User: How does a nanobody grip a site that mixes charged side chains, greasy patches and exposed backbone across helix, strand and loop? The target is a biotin/lipoyl-containing protein from Pseudoramibacter alactolyticus.

Target: MRMGAFRDIPSVILQRHRRCGIAKQFGKEQSMKQINMPKYGATMEEGEVTKWLVKVGDKVEKGDPIAEIESEKLSNTLEALESGTVKELLVEEGGEAKVGDPIMILE

Starting nanobody: QVQLQESGGGLVQAGGSLRLSCAASGSTSIIGSMGWYRQAPGKQRELVAVIEGDKTYYADSVKGRFTISRDNAKNTVYLQMDSLRPEDTAVYYCNADLDPYLGFSYWGQGTQVTVSS

In silico complex, binder last:
């Protein structure tokens, strides 16, 4: 049985759900913004967070560099898509995440 | 910049039905998929259903009882929950994933569903 598991959006979402370390905070948070391991190349299945450029509590603005990401064929600086305050880093430096897995929570 | 607002939760007796809604607003054209997760007290958040385009996926525990659907004109996703059981009791969260190249997701604040015996 061979599936395009990495290309099957429902399967990627299911895998992320199983690995999700989203903070279980109640009440005050109206919405959370979640940064996931981005897909930098068509064949990329996972990446490594080689360095965090921000820490919990930092305020970031759209465009700010937040992490250095490395995959087998690529390295990129990940930039914040939206402003927010870093609430949680879900992957340690040197840690890996599959494409689509959560790596940071903004509030 | 996407905001998600859930509604439709409440108290219902076992065997009953509820319909949850999740309205997306803001830059909704960049949303790739939307779905529902739930979290019961003391448990991890789990996937319930996802819709992307015409494709749907359901967790085994809800298949045949729950139906996800989308109204593209209203940027709203629905979860029709039929034949509810006490074990369906949880806070239900709407989630919106952007295109994978963007690496970004939004979560709503949740709506409580309580199913009594």
């Amino acid at each position: 049985m061979r599936m395009g598991a990495f290309r099957d959006i429902p399967s990627v979402i299911l895998q992320r759900h199983r690995r999700c370390g989203i903070a279980k905070q109640f009440g005050k948070e109206q919405s959370m913004k979640q940064i996931n391991m981005p897909k930098y190349g068509a064949t990329m299945e996972e990446g490594e967070v080689t360095k965090w450029l921000v820490k919990v509590g930092d305020k970031v603005e759209k465009g700010d560099p937040i992490a250095e990401i490395e995959s087998e064929k690529l390295s990129n600086t990940l930039e914040a898509l939206e402003s927010g305050t870093v609430k949680e880093l879900l992957v340690e430096e040197g840690g890996e995440a599959k494409v689509g897995d959560p790596i940071m929570i903004l509030e | 910049q996407v905001q998600l607002q859930e509604s439709g939760g409440g108290l219902v007796q076992a065997g009953g039905s509820l319909r949850l809604s999740c309205a997306a607003s803001g830059s909704t054209s960049i949303i790739g998929s939307m779905g529902w997760y739930r979290q019961a007290p003391g448990k991890q958040r789990e996937l319930v259903a996802v819709i992307e385009g015409d494709k749907t996926y359901y967790a085994d525990s809800v298949k045949g009882r729950f139906t996800i659907s989308r109204d593209n004109a209203k940027n709203t996703v629905y979860l029709q929950m039929d034949s509810l059981r006490p074990e369906d009791t949880a806070v239900y969260y709407c989630n919106a994933d952007l295109d994978p190249y963007l690496g970004f997701s939004y979560w709503g604040q949740g709506t409580q569903v309580t199913v009594s015996s």

Expert: It has to make up for the water it displaces, by pairing polar groups and fitting nonpolar surfaces together. Every structure and binding outcome here is a prediction from modeled complexes, not a measurement. Numbering is sequential along each chain, not by an antibody scheme. Mutations are always in the binder, and each mutant is compared with the template, the best design so far.

User: Take p.Tyr57Leu + p.Asp97Glu + p.Ser105Thr. In CDR2, Tyr57 touches target Leu14. In CDR3, Asp97 salt-bridges target Arg16, and Ser105 hydrogen-bonds to target Gln34 and Asn36. If built, would this mutant beat the template?

Expert: Probably not; they are predicted to be even, so the template stays. The pose shifts, and Leu57 meets target His17 and Arg18. Glu97 keeps the salt bridge and adds a hydrogen bond to target His17, while Thr105 keeps serine's bonds. Conserving the acid and hydroxyl may explain the tie.

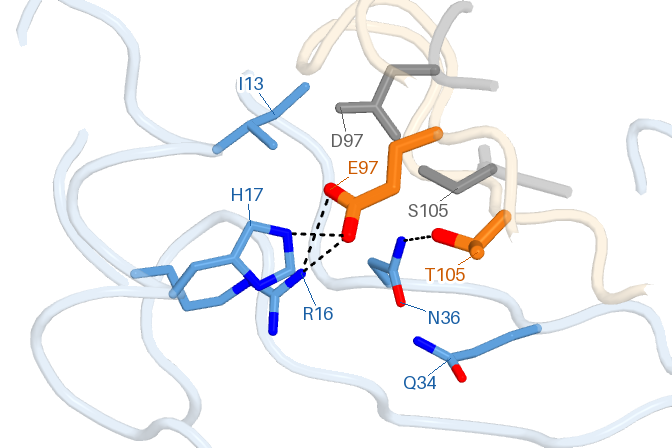
p.Ser105Thr and p.Asp97Glu near target Arg16, His17, Gln34 and Asn36, with old side chains gray, new ones orange and target residues blue. Here and below, any dashes link polar atoms that lie close in one sampled model; the text goes by what most predictions agree on, which may be fewer bonds.

User: In p.Glu52Ile + p.Gly103Trp + p.Ser105Val, Glu52 of CDR2 grazes target Ile9, Gly103 of CDR3 pairs backbones with target Asn36, and Ser105 bonds to target Gln34 and Asn36. Weaker binding, or stronger?

Expert: Much weaker, by prediction. No reliable pose emerges, so any reason is inference: tryptophan may crowd the backbone pairing, and valine lacks serine's hydroxyl.

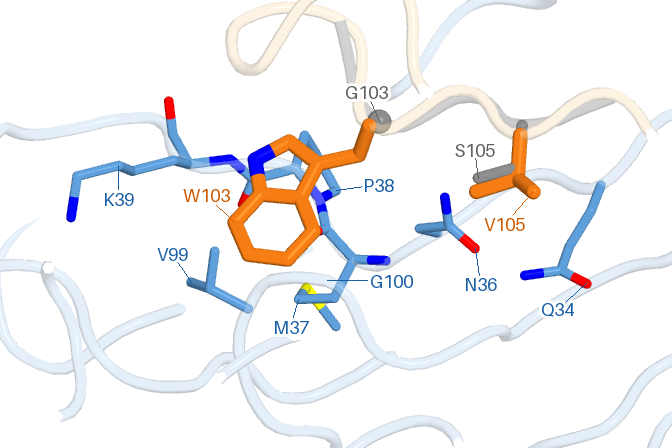
p.Gly103Trp and p.Ser105Val laid onto the template's pose near target Gln34, Asn36 and Pro38.

User: CDR3's Phe104 lies against target Lys33, Ile35, Leu81 and Glu82. Tyr106 touches target Lys33 and hydrogen-bonds to that same Glu82. Is it true that p.Phe104Tyr + p.Tyr106Met would leave binding unaffected?

Expert: No, predicted binding drops sharply, and the binder's placement becomes uncertain. Tyr104 may push a hydroxyl into a greasy patch, while Met106 cannot replace tyrosine's hydrogen bond. Either could be responsible.

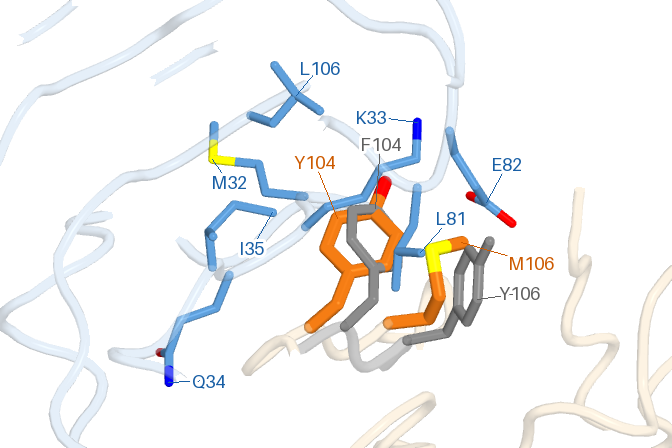
p.Phe104Tyr and p.Tyr106Met near target Lys33, Ile35, Leu81 and Glu82.

User: Tyr57 rests on target Leu14, and CDR3's Leu102 just brushes target Leu81. Does p.Tyr57Leu + p.Leu102Phe do anything to binding?

Expert: Yes, it strengthens predicted binding, and this becomes the template. Leu57 lies against target His17 and Arg18, and Phe102 settles on target Leu81. The binder's framework gains contacts with target Ile22 and Ala23, though binder Tyr101 leaves target Lys39. Better nonpolar packing may help, but neither mutation is isolated.

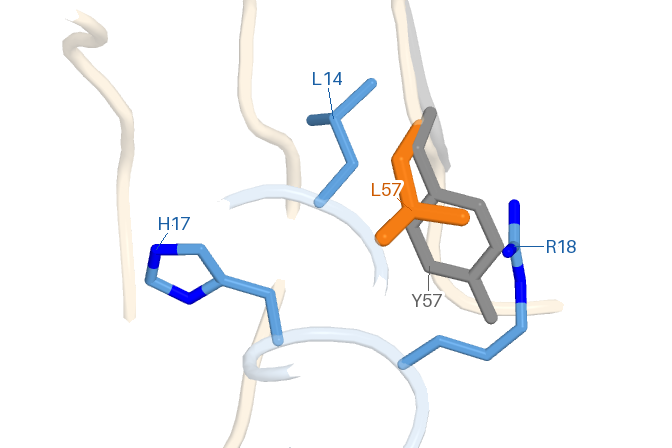
p.Tyr57Leu near target Leu14, His17 and Arg18, with the old binder laid onto the new pose.

User: Consider p.Phe104Gln + p.Ser105His, replacing the ring on target Ile35 and Leu81 and the serine bonded to target Gln34 and Asn36. Would it outdo the template?

Expert: Probably not; it is predicted to fall far short, with no dependable pose. Glutamine is a polar substitute on a nonpolar patch, and histidine may be too bulky beside the target's strand.

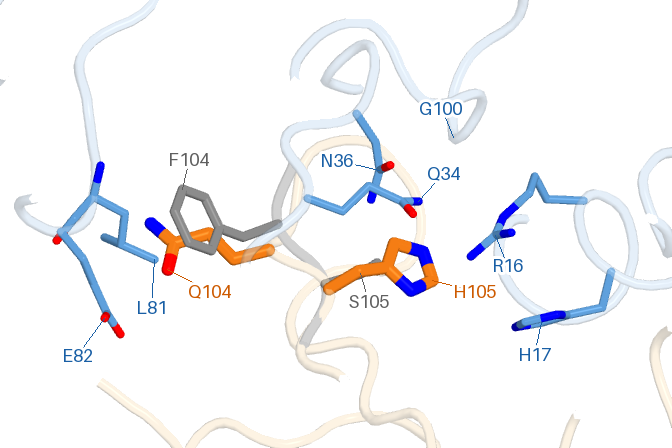
p.Phe104Gln and p.Ser105His laid onto the template's pose near target Gln34, Asn36 and Leu81.

User: CDR2's Lys55 leans on target Leu14, and Tyr106 contacts target Lys33 and Glu82. Would p.Lys55Arg + p.Tyr106Arg bind more weakly or more strongly?

Expert: Far more weakly, most likely, and the modeling finds no convincing arrangement. Arg106 could in principle pair with target Glu82, but it loses the ring and brings positive charge near target Lys33. Arg55 may contribute too.

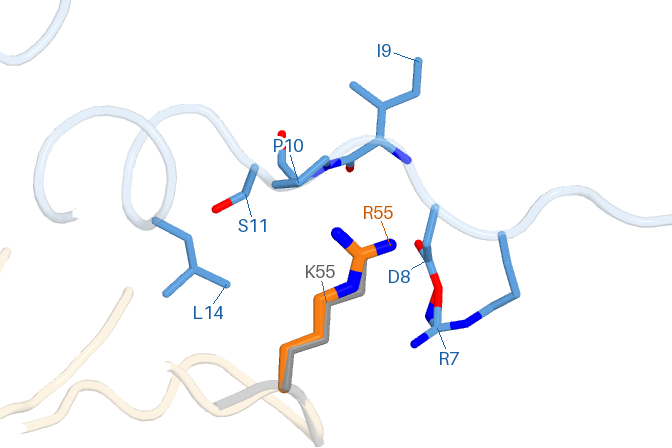
p.Lys55Arg laid onto the template's pose near target Ile9, Ser11 and Leu14.

User: Asp97 now touches target Ile13 and bonds to target Arg16 and His17, while Gly103 pairs with target Asn36. Would p.Asp97Tyr + p.Gly103Val leave binding unchanged?

Expert: No, a large drop is predicted, without a trustworthy pose. Tyrosine cannot form the salt bridge, and branched valine may hinder a backbone shape that glycine adopts easily.

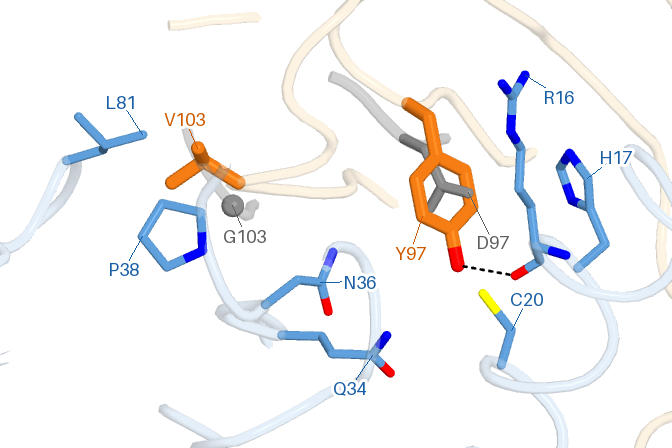
p.Asp97Tyr and p.Gly103Val near target Arg16, His17 and Asn36.

User: Does p.Asp97Glu + p.Tyr101Arg affect binding at all? Asp97 holds target Arg16 and His17, and CDR3's Tyr101 now rests on target Tyr40.

Expert: Yes, predicted binding strengthens, and both mutations enter the template. Glu97 keeps target Ile13 and the Arg16 salt bridge but loses the His17 bond. Arg101 only skims target Pro38 and Lys39, and binder Ser105 gains a hydrogen bond to target Gln34. These contacts don't clearly explain the gain.

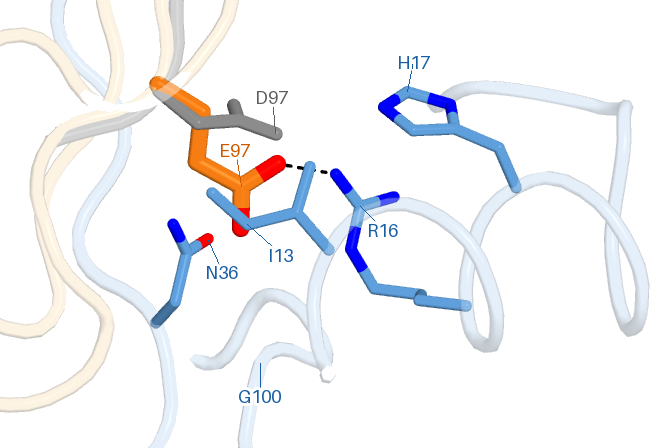
p.Asp97Glu near target Ile13, Arg16 and His17.

User: Would p.Gly103Phe + p.Tyr106Trp beat that template? Gly103 pairs with target Asn36, and Tyr106 contacts target Lys33 and Glu82.

Expert: Probably not; predicted binding is far weaker. Phe103 keeps the backbone bond and reaches target Pro38 and Lys39. Trp106 still bonds to target Glu82 but trades Lys33 for Leu81. Binder Pro100 loses its backbone bond to target Lys39, and binder Gln39 leaves target Gln25, so the added bulk may dislodge neighboring contacts.

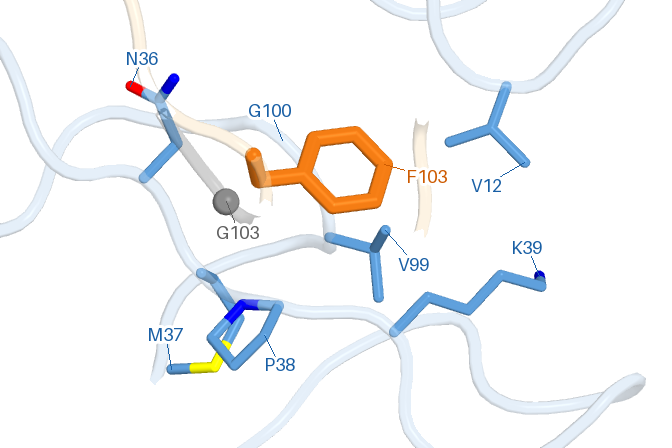
p.Gly103Phe near target Asn36, Pro38 and Lys39.

User: Leu57 sits on target His17 and Arg18, and Ser105 bonds to target Gln34 and Asn36. Is p.Leu57Thr + p.Ser105Glu weaker or stronger?

Expert: Much weaker in the prediction, with the docking left unresolved. Threonine offers the helix less nonpolar surface, and glutamate puts a long, charged side chain where a small hydroxyl fits. Either may hurt.

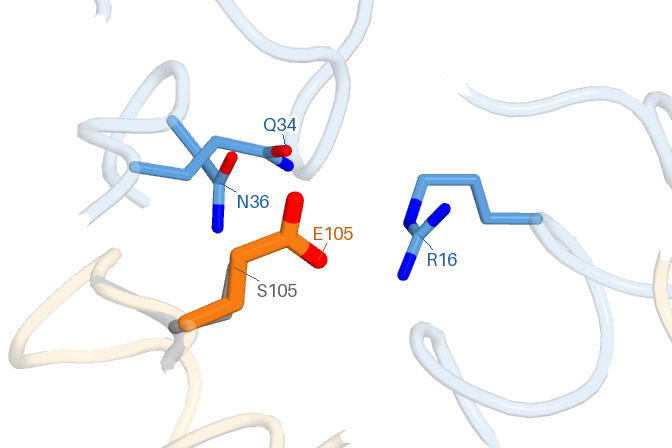
p.Ser105Glu laid onto the template's pose near target Arg16, Gln34 and Asn36.

User: CDR2's Val50 touches target Leu14 and His17, while Gly103 and Ser105 bond along target Gln34 and Asn36. Is binding indifferent to p.Val50Tyr + p.Gly103Ser + p.Ser105Val?

Expert: No, it is expected to fall steeply, and no pose is credible. Tyrosine may crowd the helix, valine removes a hydroxyl, and even serine might disturb the backbone at 103. Their effects cannot be separated.

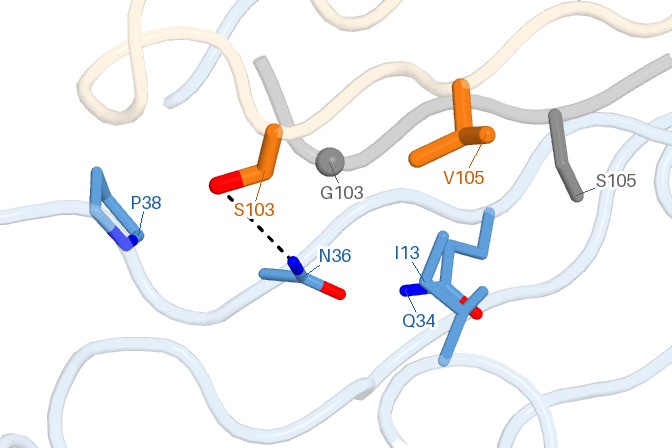
p.Gly103Ser and p.Ser105Val near target Gln34, Asn36 and Pro38.

User: Arg101 skims target Pro38 and Lys39, and Phe104 covers target Lys33, Ile35, Leu81 and Glu82. Does p.Arg101Tyr + p.Phe104Ile make any difference?

Expert: Yes, it greatly weakens predicted binding. Tyr101 rests on target Lys39, and Ile104 keeps phenylalanine's partners except Lys33. Elsewhere, the binder gains contacts with target Ile22 and Gln34 but loses others with Ile13, Ala23 and Gln25. Earlier templates tolerate Tyr101, so I suspect isoleucine, which is greasy but lacks the ring's reach.

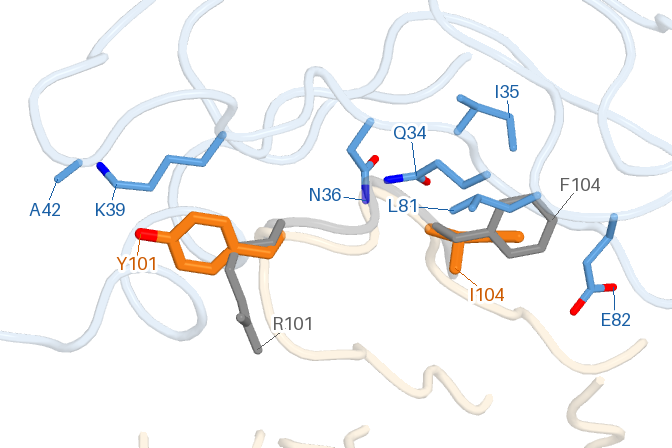
p.Phe104Ile and p.Arg101Tyr near target Ile35, Lys39, Leu81 and Glu82.

User: Suppose p.Lys55Trp + p.Gly103Thr were built, changing the lysine on target Leu14 and the glycine paired with target Asn36. Would it surpass the template?

Expert: Probably not; it is predicted to trail badly, with no settled binding position. Threonine may constrain the backbone at 103, and tryptophan may fit poorly where flexible lysine lies.

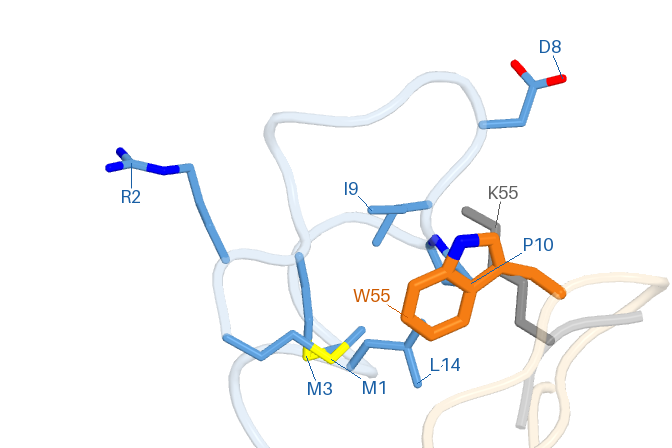
p.Lys55Trp near target Ile9, Pro10 and Leu14.

User: Glu97 touches target Ile13 and salt-bridges target Arg16, and Ser105 pairs backbones with target Gln34. Which way would p.Glu97Leu + p.Ser105Pro move binding?

Expert: Toward much weaker, most likely, and the modeled pose is unreliable. Leucine cannot balance arginine's charge, and proline lacks both a hydroxyl and a backbone NH, so both anchors plausibly suffer.

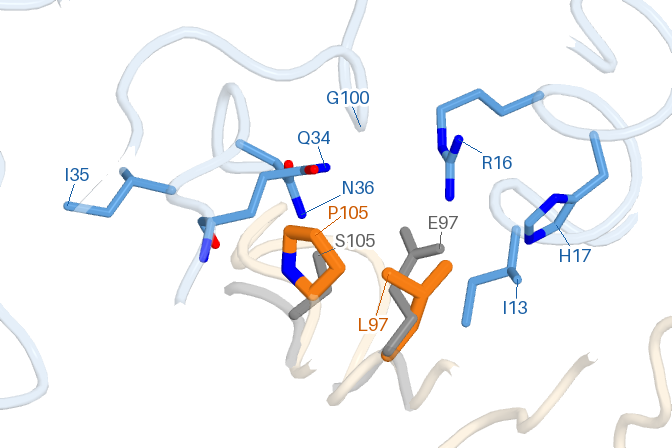
p.Glu97Leu and p.Ser105Pro laid onto the template's pose near target Arg16, Gln34 and Asn36.

User: CDR1's Gly32 grazes target Ile13, CDR2's Asp54 has no consistent partner, and Ser105 bonds to target Gln34 and Asn36. Would p.Gly32Ala + p.Asp54Glu + p.Ser105Thr leave binding as it is?

Expert: No, predicted binding rises, making this the template. Ala32 and Glu54 remain peripheral. Thr105 keeps the backbone pairing and the Asn36 bond, and exchanges a hydrogen bond to target Gln34 for packing against it. Binder Tyr37 gains target Ile22, and binder Pro100 nestles against target Lys39. Threonine's preference for strands may help, though it also appears in the earlier tie and cannot take sole credit.

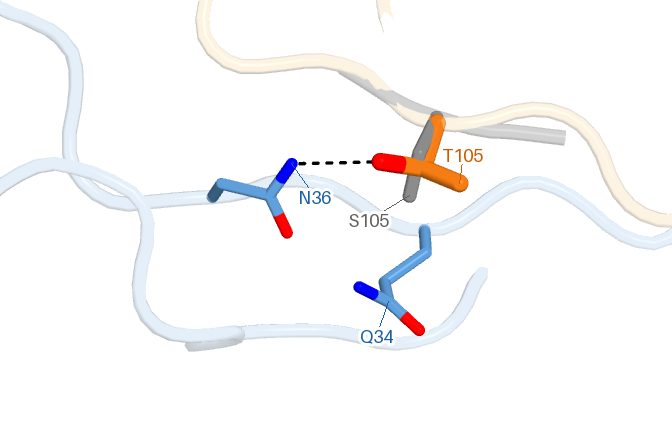
p.Ser105Thr near target Gln34 and Asn36.

User: Glu52 now hydrogen-bonds to target Ser11 and touches target Ile13 and Leu14. Tyr106 contacts target Lys33 and Glu82. Does p.Glu52Ala + p.Tyr106His change binding?

Expert: Yes, computed binding is far weaker. Ala52 touches only target Pro10. His106 keeps the hydrogen bond to target Glu82 but loses tyrosine's packing. Contacts with target Gly21 and Phe26 also go, despite small gains elsewhere. The smaller side chains probably leave both patches poorly filled.

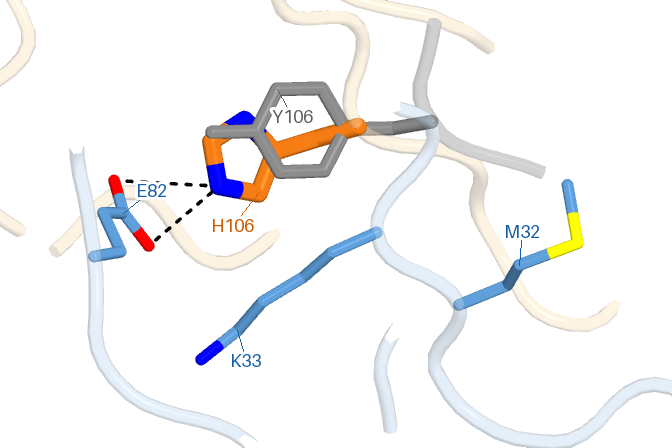
p.Tyr106His near target Met32, Lys33 and Glu82.

User: Leu57 lies on target His17 and Arg18, and Arg101 skims target Pro38 and Lys39. Would p.Leu57Ile + p.Arg101Tyr beat the template?

Expert: Probably not; they are predicted to be level, so the template stays. Ile57 keeps leucine's partners and adds target Leu14, while Tyr101 rests on target Tyr40. Both positions seem to allow some variety.

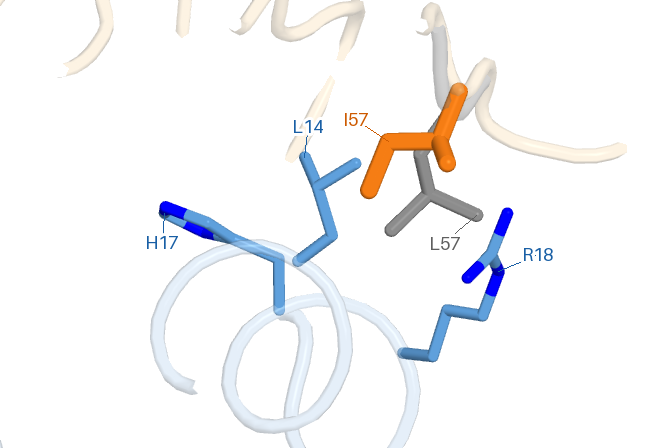
p.Leu57Ile near target Leu14, His17 and Arg18.

User: Which design comes out best, and what does this target want?

Expert: The best carries p.Gly32Ala + p.Asp54Glu + p.Tyr57Leu + p.Asp97Glu + p.Tyr101Arg + p.Leu102Phe + p.Ser105Thr. Its predicted binding is far better than the starting nanobody's, with moderate confidence in the interface.

Final nanobody: QVQLQESGGGLVQAGGSLRLSCAASGSTSIIASMGWYRQAPGKQRELVAVIEGEKTLYADSVKGRFTISRDNAKNTVYLQMDSLRPEDTAVYYCNAELDPRFGFTYWGQGTQVTVSS

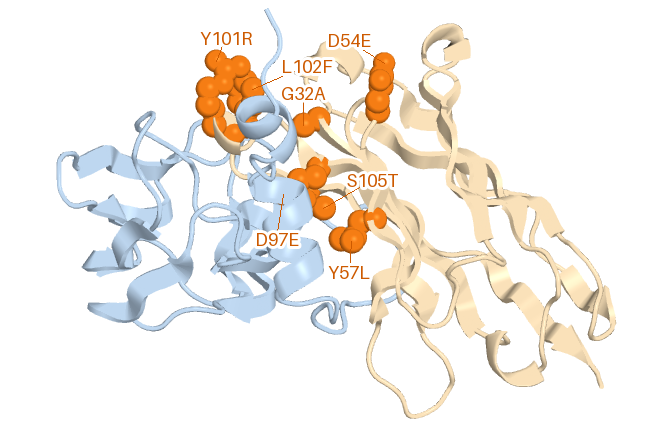
The final complex, with the target pale blue, the binder pale orange and side chains that differ from the start as orange spheres.

The predictions favor a CDR3 that pairs backbones with target Gln34, Asn36 and Lys39. That means glycine at binder position 103, phenylalanine at 104 over target Ile35 and Leu81, serine or threonine at 105, and tyrosine at 106 against target Lys33 and Glu82.

Against the target's helix, they favor an acid at binder position 97 for target Arg16, and leucine or isoleucine at 57 for target His17 and Arg18, with binder Val50, Glu52 and Lys55 retained around target Leu14. Binder framework residues Tyr37, Arg45, Leu47 and Trp107, never varied here, hold the target's loop from Gly21 to Phe26. Binder position 101 accepts tyrosine or arginine.

The predictions disfavor any side chain at 103, replacing the rings at 104 or 106, and losing the acid at 97 or the small hydroxyl at 105. Because every mutant combines mutations, these are patterns across mutants, not proven effects of single residues.